A tyrosine sat on one strand of the target, a DUF2185 domain-containing protein from Clostridia, offering a ring to pack against and a hydroxyl for hydrogen bonds. The rest of the site mixed hydrophobic side chains with polar and acidic ones, and a 117-residue nanobody met it with two loops, CDR1 and CDR3. All structures and binding outcomes here were computed, not measured.

The target sequence: MKMNFFTALSRRKNDCTNFPFSDKPNTACFTCSHVLEEHKPILYVSHDEDGYWSFLCGGSHTEKEMRLVALSEILDIDGSMADLAGLDYGQYAEAEDEKGNWVVGRE

The starting nanobody: QLQLVESGGGLVQAGGSMRLSCAASGFTGIGAMGWHRQAPGKQRELVAKISSGGAYYDDSVKGRFTISRDNTKNTVYLQMNSLKVEDTAVYYCAAEFSNPRYSIRYWGQGTQVTVSS

The predicted pose of the binder on its target:
Amino acid sequence: MKMNFFTALSRRKNDCTNFPFSDKPNTACFTCSHVLEEHKPILYVSHDEDGYWSFLCGGSHTEKEMRLVALSEILDIDGSMADLAGLDYGQYAEAEDEKGNWVVGRE
Amino acid sequence: QLQLVESGGGLVQAGGSMRLSCAASGFTGIGAMGWHRQAPGKQRELVAKISSGGAYYDDSVKGRFTISRDNTKNTVYLQMNSLKVEDTAVYYCAAEFSNPRYSIRYWGQGTQVTVSS
Repeated sequence: MKMNFFTALSRRKNDCTNFPFSDKPNTACFTCSHVLEEHKPILYVSHDEDGYWSFLCGGSHTEKEMRLVALSEILDIDGSMADLAGLDYGQYAEAEDEKGNWVVGRE
Repeated sequence: QLQLVESGGGLVQAGGSMRLSCAASGFTGIGAMGWHRQAPGKQRELVAKISSGGAYYDDSVKGRFTISRDNTKNTVYLQMNSLKVEDTAVYYCAAEFSNPRYSIRYWGQGTQVTVSS
């Protein structure tokens, strides 16, 4: 068996005949002012138990730094987020930089 | 980008009924919607809220008001029965987007409800 398990998971979601997430493109999700306004890389992604997605920079956040955007706007900012569309409820992913080395955990 | 449009307010006689509506547009996936009210000289207070976990009512309206939601239209309703003069207030629709760490709440413009004796 030569197939990488993570690659196989990503490939099923990235066949791209449609939107990569199961959620609709105008689904509200959280981001931060650092990503949206300061153009910092997305380094923390979570799919909350309640179904909300969050796409944040790697730093600390106060509530006044939080923003809501459509899920499609996240893909406009960083199309590689499609690779994380398979995160299940209660999972998160972290990276130290924008090279795409994600470490998946559970909240 | 999210817009909340209330309708249905006005003048009603004590003991009467009124139904408020609030339509949300721009986003999907609104976790909770609800109604708050603000009487003259008072702080805005929660009246009723509905989410996937059910409905909540303030004790002052329990048994008289019913909140309901049409998920296909992203619209929340407040049926108000047995209205009292003390129910007079501006009623505001609210939409909440929350996770365990953060919440963001959006407000409608408000609709006046006046209950006369």

Numbering runs sequentially along each chain and follows no antibody scheme. Each design was built on the best so far, called the parent sequence, and compared with it.

So here was the deal with the T28→N, G31→K and S98→W design: it was predicted to bind worse. In the parent sequence, T28 in CDR1 paired its backbone with target N26 and A28 and hydrogen-bonded to target T27. The backbone of G31 bonded to that tyrosine, target Y52, while S98 in CDR3 only grazed the site. The variant could not be placed reliably, so no single replacement could be blamed.

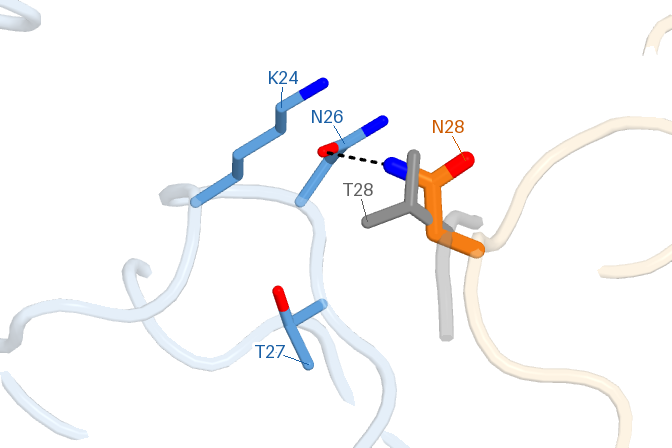
T28→N beside target K24, N26 and T27, with the old side chain gray, the new one orange and target residues blue. Here and below, any dashes link polar atoms that lie close in one sampled model; the text follows the consensus of the predictions, so the two can differ.

Introduced alone into the parent sequence, T28→N produced no net change in predicted binding. Asparagine gave up the hydrogen bond to target T27 but bonded to and lay against target N26. The backbone pairing survived, suggesting that it mattered more than the choice between these small polar side chains. The parent sequence stayed as it was.

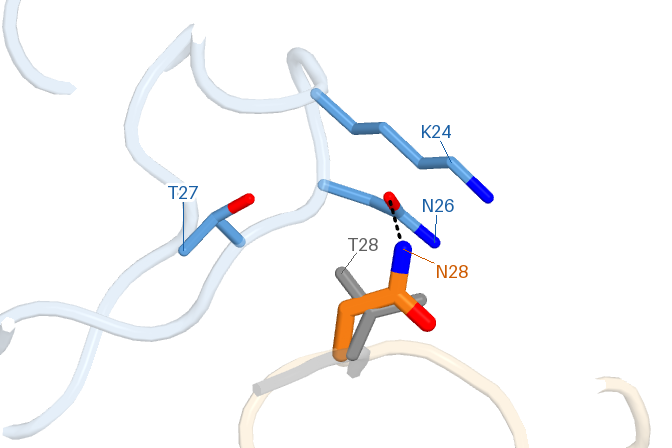
T28→N with target K24, N26 and T27.

Together, G31→D, N99→T, Y102→H and I104→L gave a modelled affinity that was compromised. In CDR3, Y102 had rested on target H61, E63 and M66, and I104 on target F30, M66, R67 and L68. No dependable pose emerged. A smaller ring and a differently branched side chain may have fitted less snugly, or the new aspartate may have been unwelcome near the target's acids.

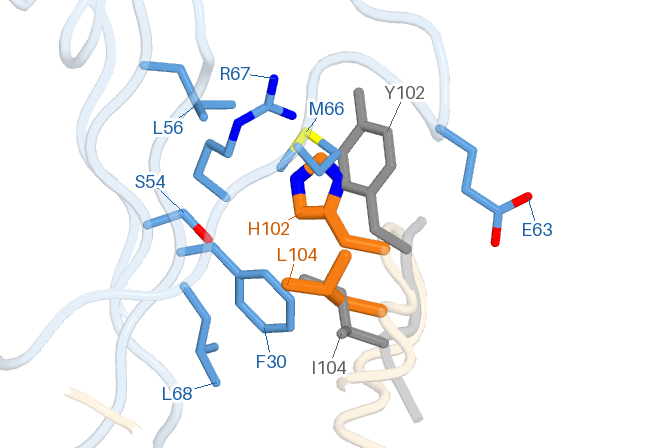
I104→L and Y102→H with target F30, E63, M66, R67 and L68.

For N99→T alone, the prediction was parity. This CDR3 position lost its hydrogen bond to target D48, stayed against target F30 and picked up target Y52. Threonine is shorter than asparagine and carries a methyl group, so packing on the rings plausibly offset the lost polar contact. The design was not kept.

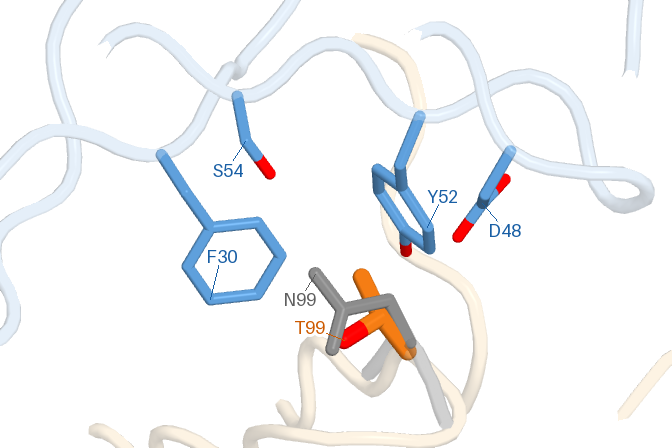
N99→T among target F30, D48, Y52 and S54.

G31→W, R101→Y and Y102→I rendered the binder less potent than the parent sequence, by prediction. R101 had only skimmed target E63, though its charge may have suited that acid. Isoleucine removed the ring that had lain on target H61, E63 and M66, and tryptophan added bulk where glycine had approached target Y52. Without a trustworthy pose, these remained guesses at the cause.

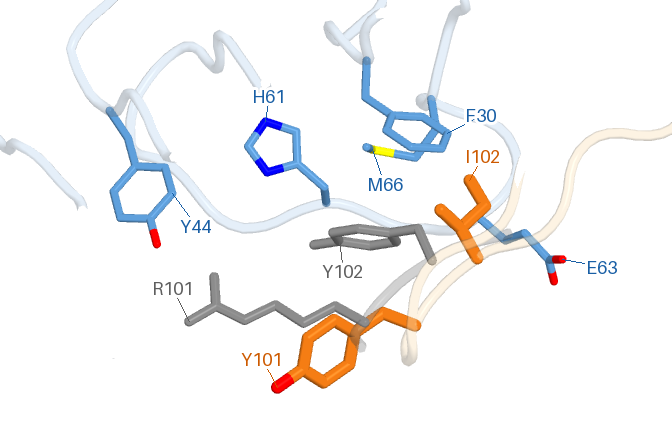
Y102→I and R101→Y with target F30, Y44, H61, E63 and M66.

The story with G26→P was that it was expected to bind about the same. Glycine at the start of CDR1 had hardly reached target N26, whereas the proline backbone hydrogen-bonded to it. Elsewhere, binder F97 gained target F30, but G29 lost its bond to target Y52 and I104 slipped off target L68. The changes seemed to cancel, and the proline was dropped.

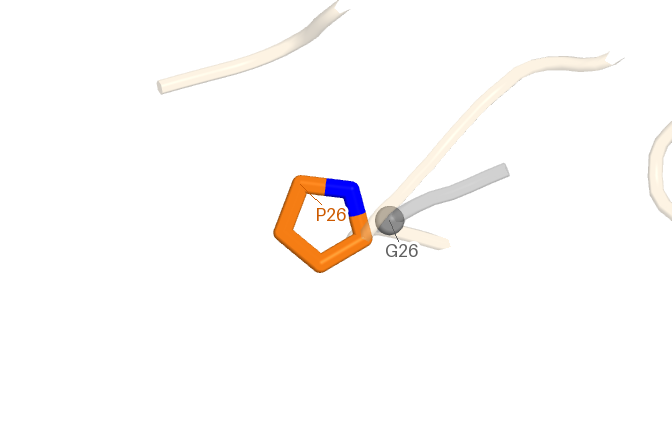
G26→P, with no target residue near enough to be drawn.

Added to the parent sequence, G31→K, E96→D and N99→T left computed binding essentially unchanged. Lysine kept the backbone bond to target Y52 and also leaned on that residue, while position 96 stayed at its fringe. Threonine again gave up the bond to target D48, perhaps offsetting whatever the lysine added. The parent sequence held.

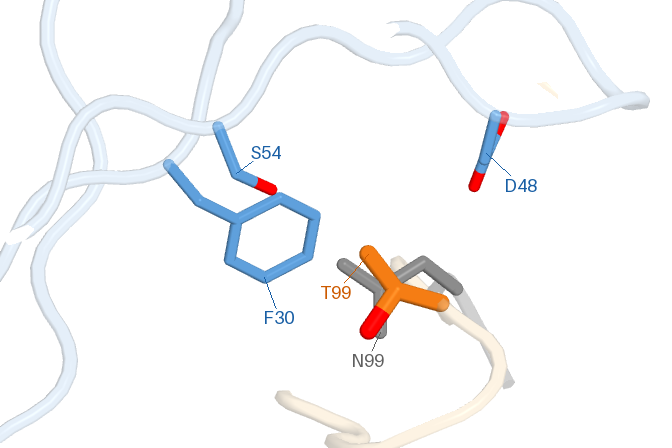
N99→T with target F30, D48 and S54.

F27→L, T28→N and N99→T gave a predicted affinity that was improved, and all three were carried forward. In CDR1, leucine covered target A28, L68 and A70 as phenylalanine had, letting go of target V69. N28 kept the backbone pairing and settled against target N26, and T99 traded target D48 for Y52. Those two replacements had each been neutral alone, which hinted that the smaller leucine suited its hydrophobic patch. It was never tried by itself, however, so the gain belonged to the combination.

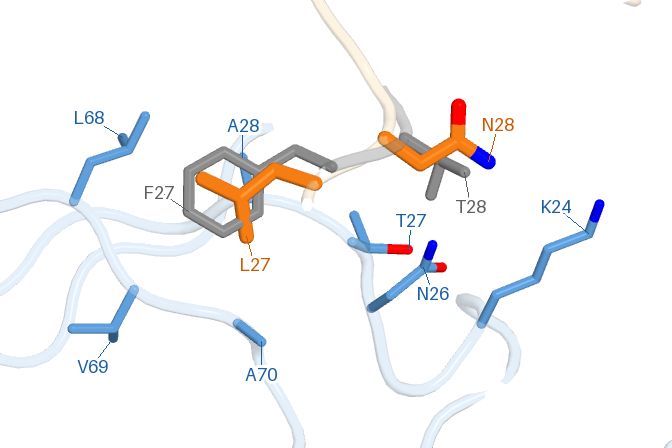
F27→L and T28→N with target N26, T27, A28, L68, V69 and A70.

For L27→Q, N28→L, P100→K and R101→N, the prediction was a large loss, with no convincing pose. Positions 100 and 101 had only brushed target D48 and E63, so CDR1 looked the likelier source. There, a polar amide replaced the leucine on the hydrophobic patch, and a greasy side chain replaced the asparagine beside polar target N26.

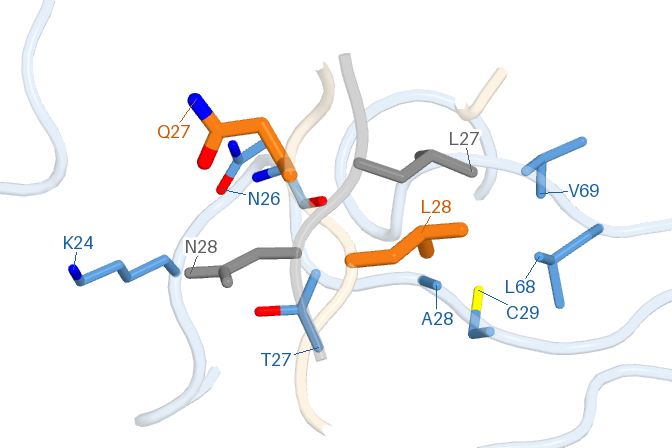
N28→L and L27→Q laid onto the parent pose, near target N26, T27, A28, L68 and V69.

G31→R, F97→S, S98→T and S103→E made the binder far less potent in the model. F97 in CDR3 had bridged target A28, Y52 and L68, a span that serine is too small to fill. S103 had bonded through its backbone to target E63, so glutamate risked bringing like charges together. Either could have hurt, but the variant found no clear position on the target.

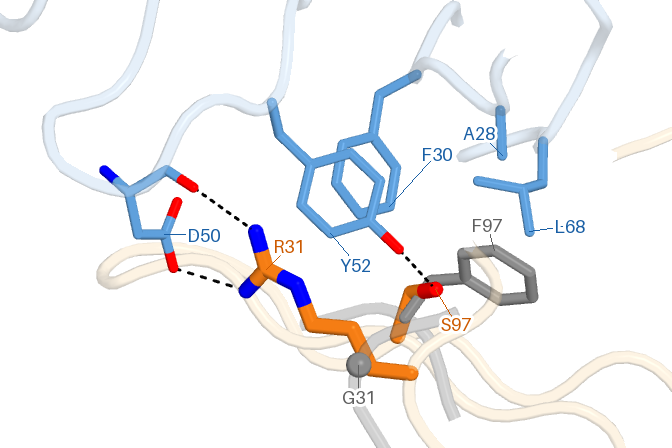
F97→S and G31→R with target A28, F30, D50, Y52 and L68.

Here was the deal with N28→Q, I30→F and F97→Y: predicted binding was about the same. Glutamine kept the backbone pairing and reached target K24, and the new phenylalanine met target L68. Tyrosine retained the old ring's contacts, added target C29 and F30, and hydrogen-bonded to the backbone of target A28 and W53. Meanwhile, binder G29 lost target Y52 and I104 lost target L68, which may be why the richer interface brought no advantage. The design was set aside.

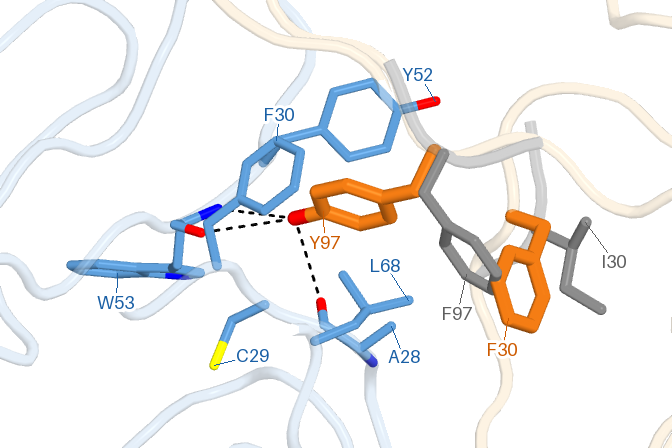
F97→Y and I30→F with target A28, C29, F30, Y52, W53 and L68.

Introduced into the parent sequence, P100→S produced a gain in predicted binding and was kept. Both proline and serine made only glancing contact with target D48, so local contacts did not explain it. Over in CDR1, N28 gained a hydrogen bond to target N26. Removing proline's rigid ring may have let CDR3 relax and the binder seat itself differently.

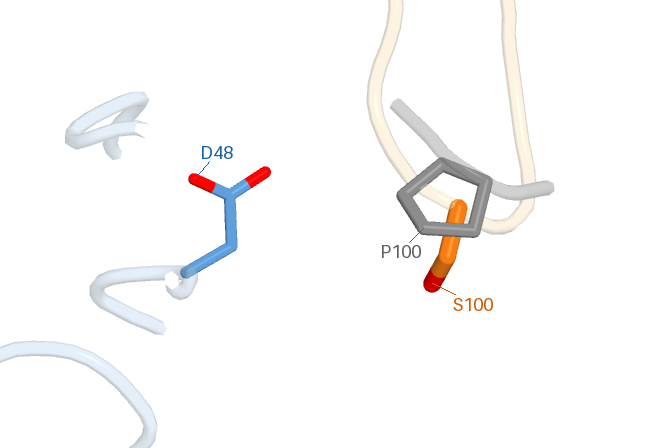
P100→S beside target D48.

L27→N, S98→D, Y102→N and Y106→F gave a computed affinity that was severely compromised, and the pose was uncertain. L27 had covered target A28, L68 and A70, and Y102 had lain on target H61 and M66, so the asparagines probably cost nonpolar packing in both loops. Aspartate also added negative charge near an acidic site. Position 106, previously against target L68, at least remained aromatic.

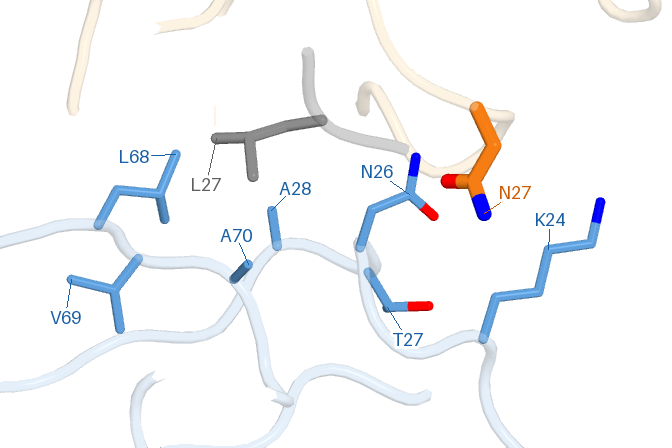
L27→N laid onto the parent pose, with target A28, L68, V69 and A70.

I104→T came out as a predicted loss. Isoleucine had nestled among target F30, M66, R67 and L68, and threonine held on to only L68. A new contact between binder T99 and target D48 did not make up the difference. Both side chains branch near the backbone, so the missing length and hydrophobic surface were the likely cause.

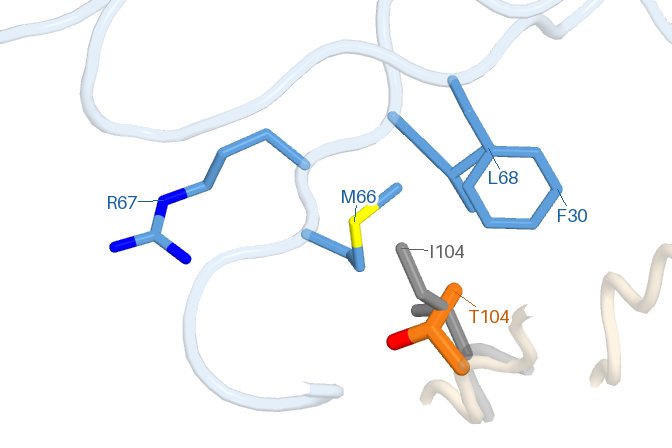
I104→T with target F30, M66, R67 and L68.

S98→W left the binder about as potent as the parent sequence in the prediction, and the design was not adopted. Serine had skirted target F30 and Y52, and even the much larger tryptophan only grazed those two and target D50. The position seemed to have room for bulk without rewarding it.

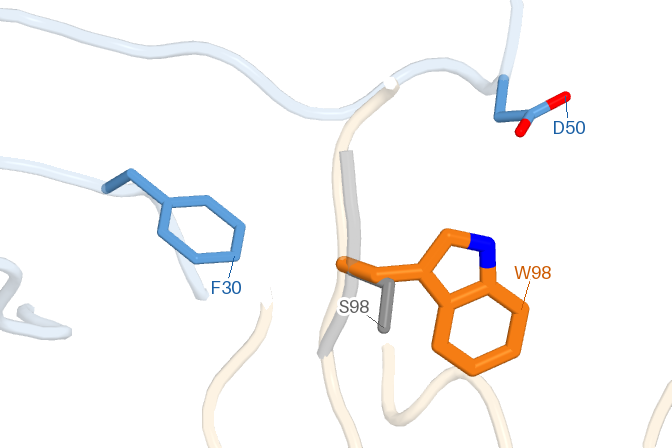
S98→W near target F30 and D50.

The story with L27→S, G31→I, F97→V and S103→H was that it was expected to bind far worse. L27 and F97 had shared target A28 and L68, with F97 also touching target F30 and Y52, so shrinking both probably hollowed out the interface. Positions 31 and 103 had bonded through their backbones, which larger side chains might have disturbed. No reliable pose was available to check either idea.

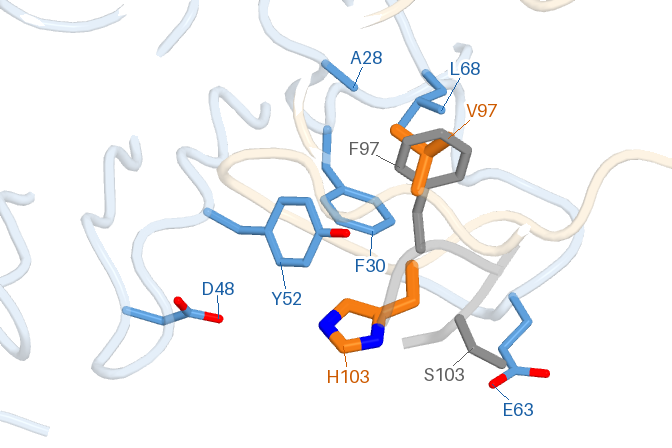
S103→H and F97→V laid onto the parent pose, with target A28, F30, Y52, E63 and L68.

Placed in the parent sequence, G26→Q, L27→N and N28→P produced a steep loss in modelled binding. CDR1 shifted by one residue: N27 took over the backbone pairing with target N26 and A28, leaving P28 only faintly touching target Y52. Q26 lay on target N26, V69 and A70 and bonded to target E73. Binder L2 and I30 also gained contacts, but the leucine's packing and the bond from G29 to target Y52 were gone. Proline has no backbone NH to donate, which could explain the slip.

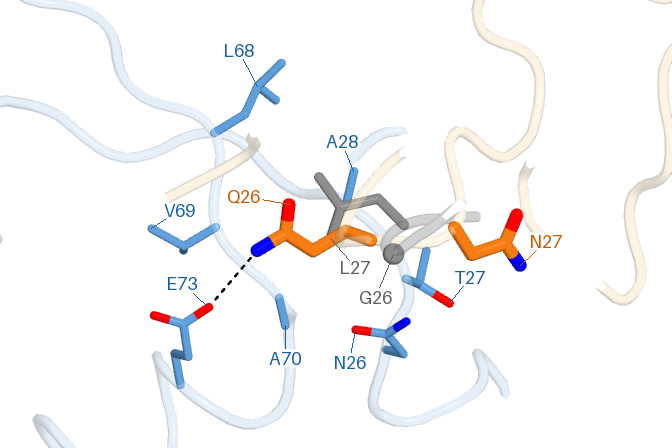
L27→N and G26→Q with target N26, A28, L68, V69, A70 and E73.

G31→K, A32→G, G53→D and S98→W gave an expected affinity that was improved, and this became the parent sequence. Position 31 exchanged its backbone bond to target Y52 for packing on target D50 and Y52 and a salt bridge to D50. Lysine suits such a spot, with a hydrocarbon stem for the ring and a positive tip for the acid. G32 in CDR1 and D53 in CDR2 made no lasting target contact, and W98 stayed peripheral. The salt bridge was a tempting explanation, but earlier designs containing K31 had been neutral or worse, so any benefit apparently depended on the surrounding sequence.

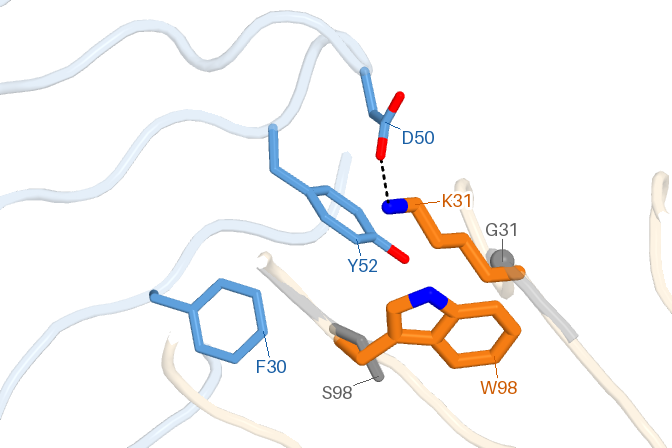
G31→K and S98→W with target F30, D50 and Y52.

For L27→S, N28→W and G29→Q, the prediction was a heavy loss, and no settled pose was found. Serine removed the hydrophobic side chain that had covered target A28 and A70. Tryptophan and glutamine added bulk where the binder's backbone had bonded to target N26, A28 and Y52, possibly crowding that close approach.

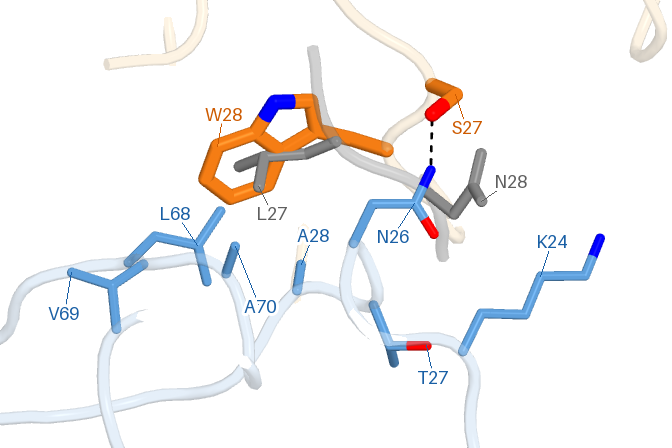
N28→W and L27→S laid onto the parent pose, with target K24, N26, A28, L68 and A70.

The best design overall carried F27→L, T28→N, G31→K, A32→G, G53→D, S98→W, N99→T and P100→S. It was predicted to bind far better than the starting nanobody, with moderate confidence in the modelled interface. It included all three replacements from the unsuccessful first design, a reminder of how much context can matter.

Its sequence: QLQLVESGGGLVQAGGSMRLSCAASGLNGIKGMGWHRQAPGKQRELVAKISSDGAYYDDSVKGRFTISRDNTKNTVYLQMNSLKVEDTAVYYCAAEFWTSRYSIRYWGQGTQVTVSS

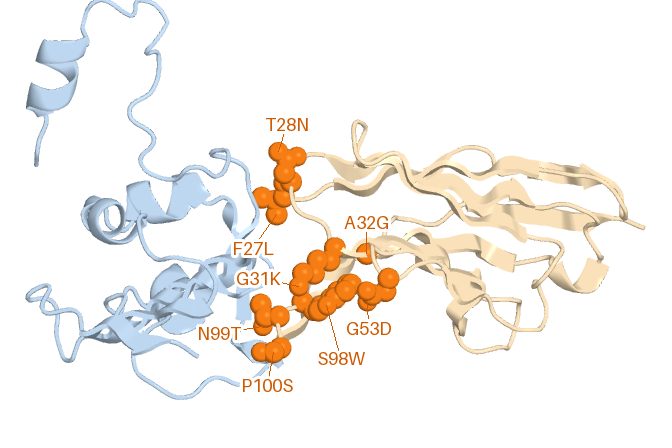
The whole final complex, with the target pale blue, the binder pale orange and side chains that differ from the start as orange spheres.

What the predictions favored for this target was a hydrophobic center: leucine at binder position 27 against target A28 and A70, an aromatic ring at 97 across target A28, Y52 and L68, and isoleucine at 104 among target F30, M66, R67 and L68. Binder Y102 and Y106 flanked these, on target M66 and L68. Backbone hydrogen bonds ran from position 28 to target N26 and A28, from G29 to target Y52 and from S103 to target E63, with threonine, asparagine or glutamine all tolerated at 28.

At the rim, the predictions preferred serine to proline at 100 and, in suitable company, lysine at 31 facing target D50. They disfavored designs that put polar residues at 27 or 104, shrank the rings at 97 or 102, or placed proline or a large hydrophobic side chain at 28, though of these only the change at 104 was tested alone.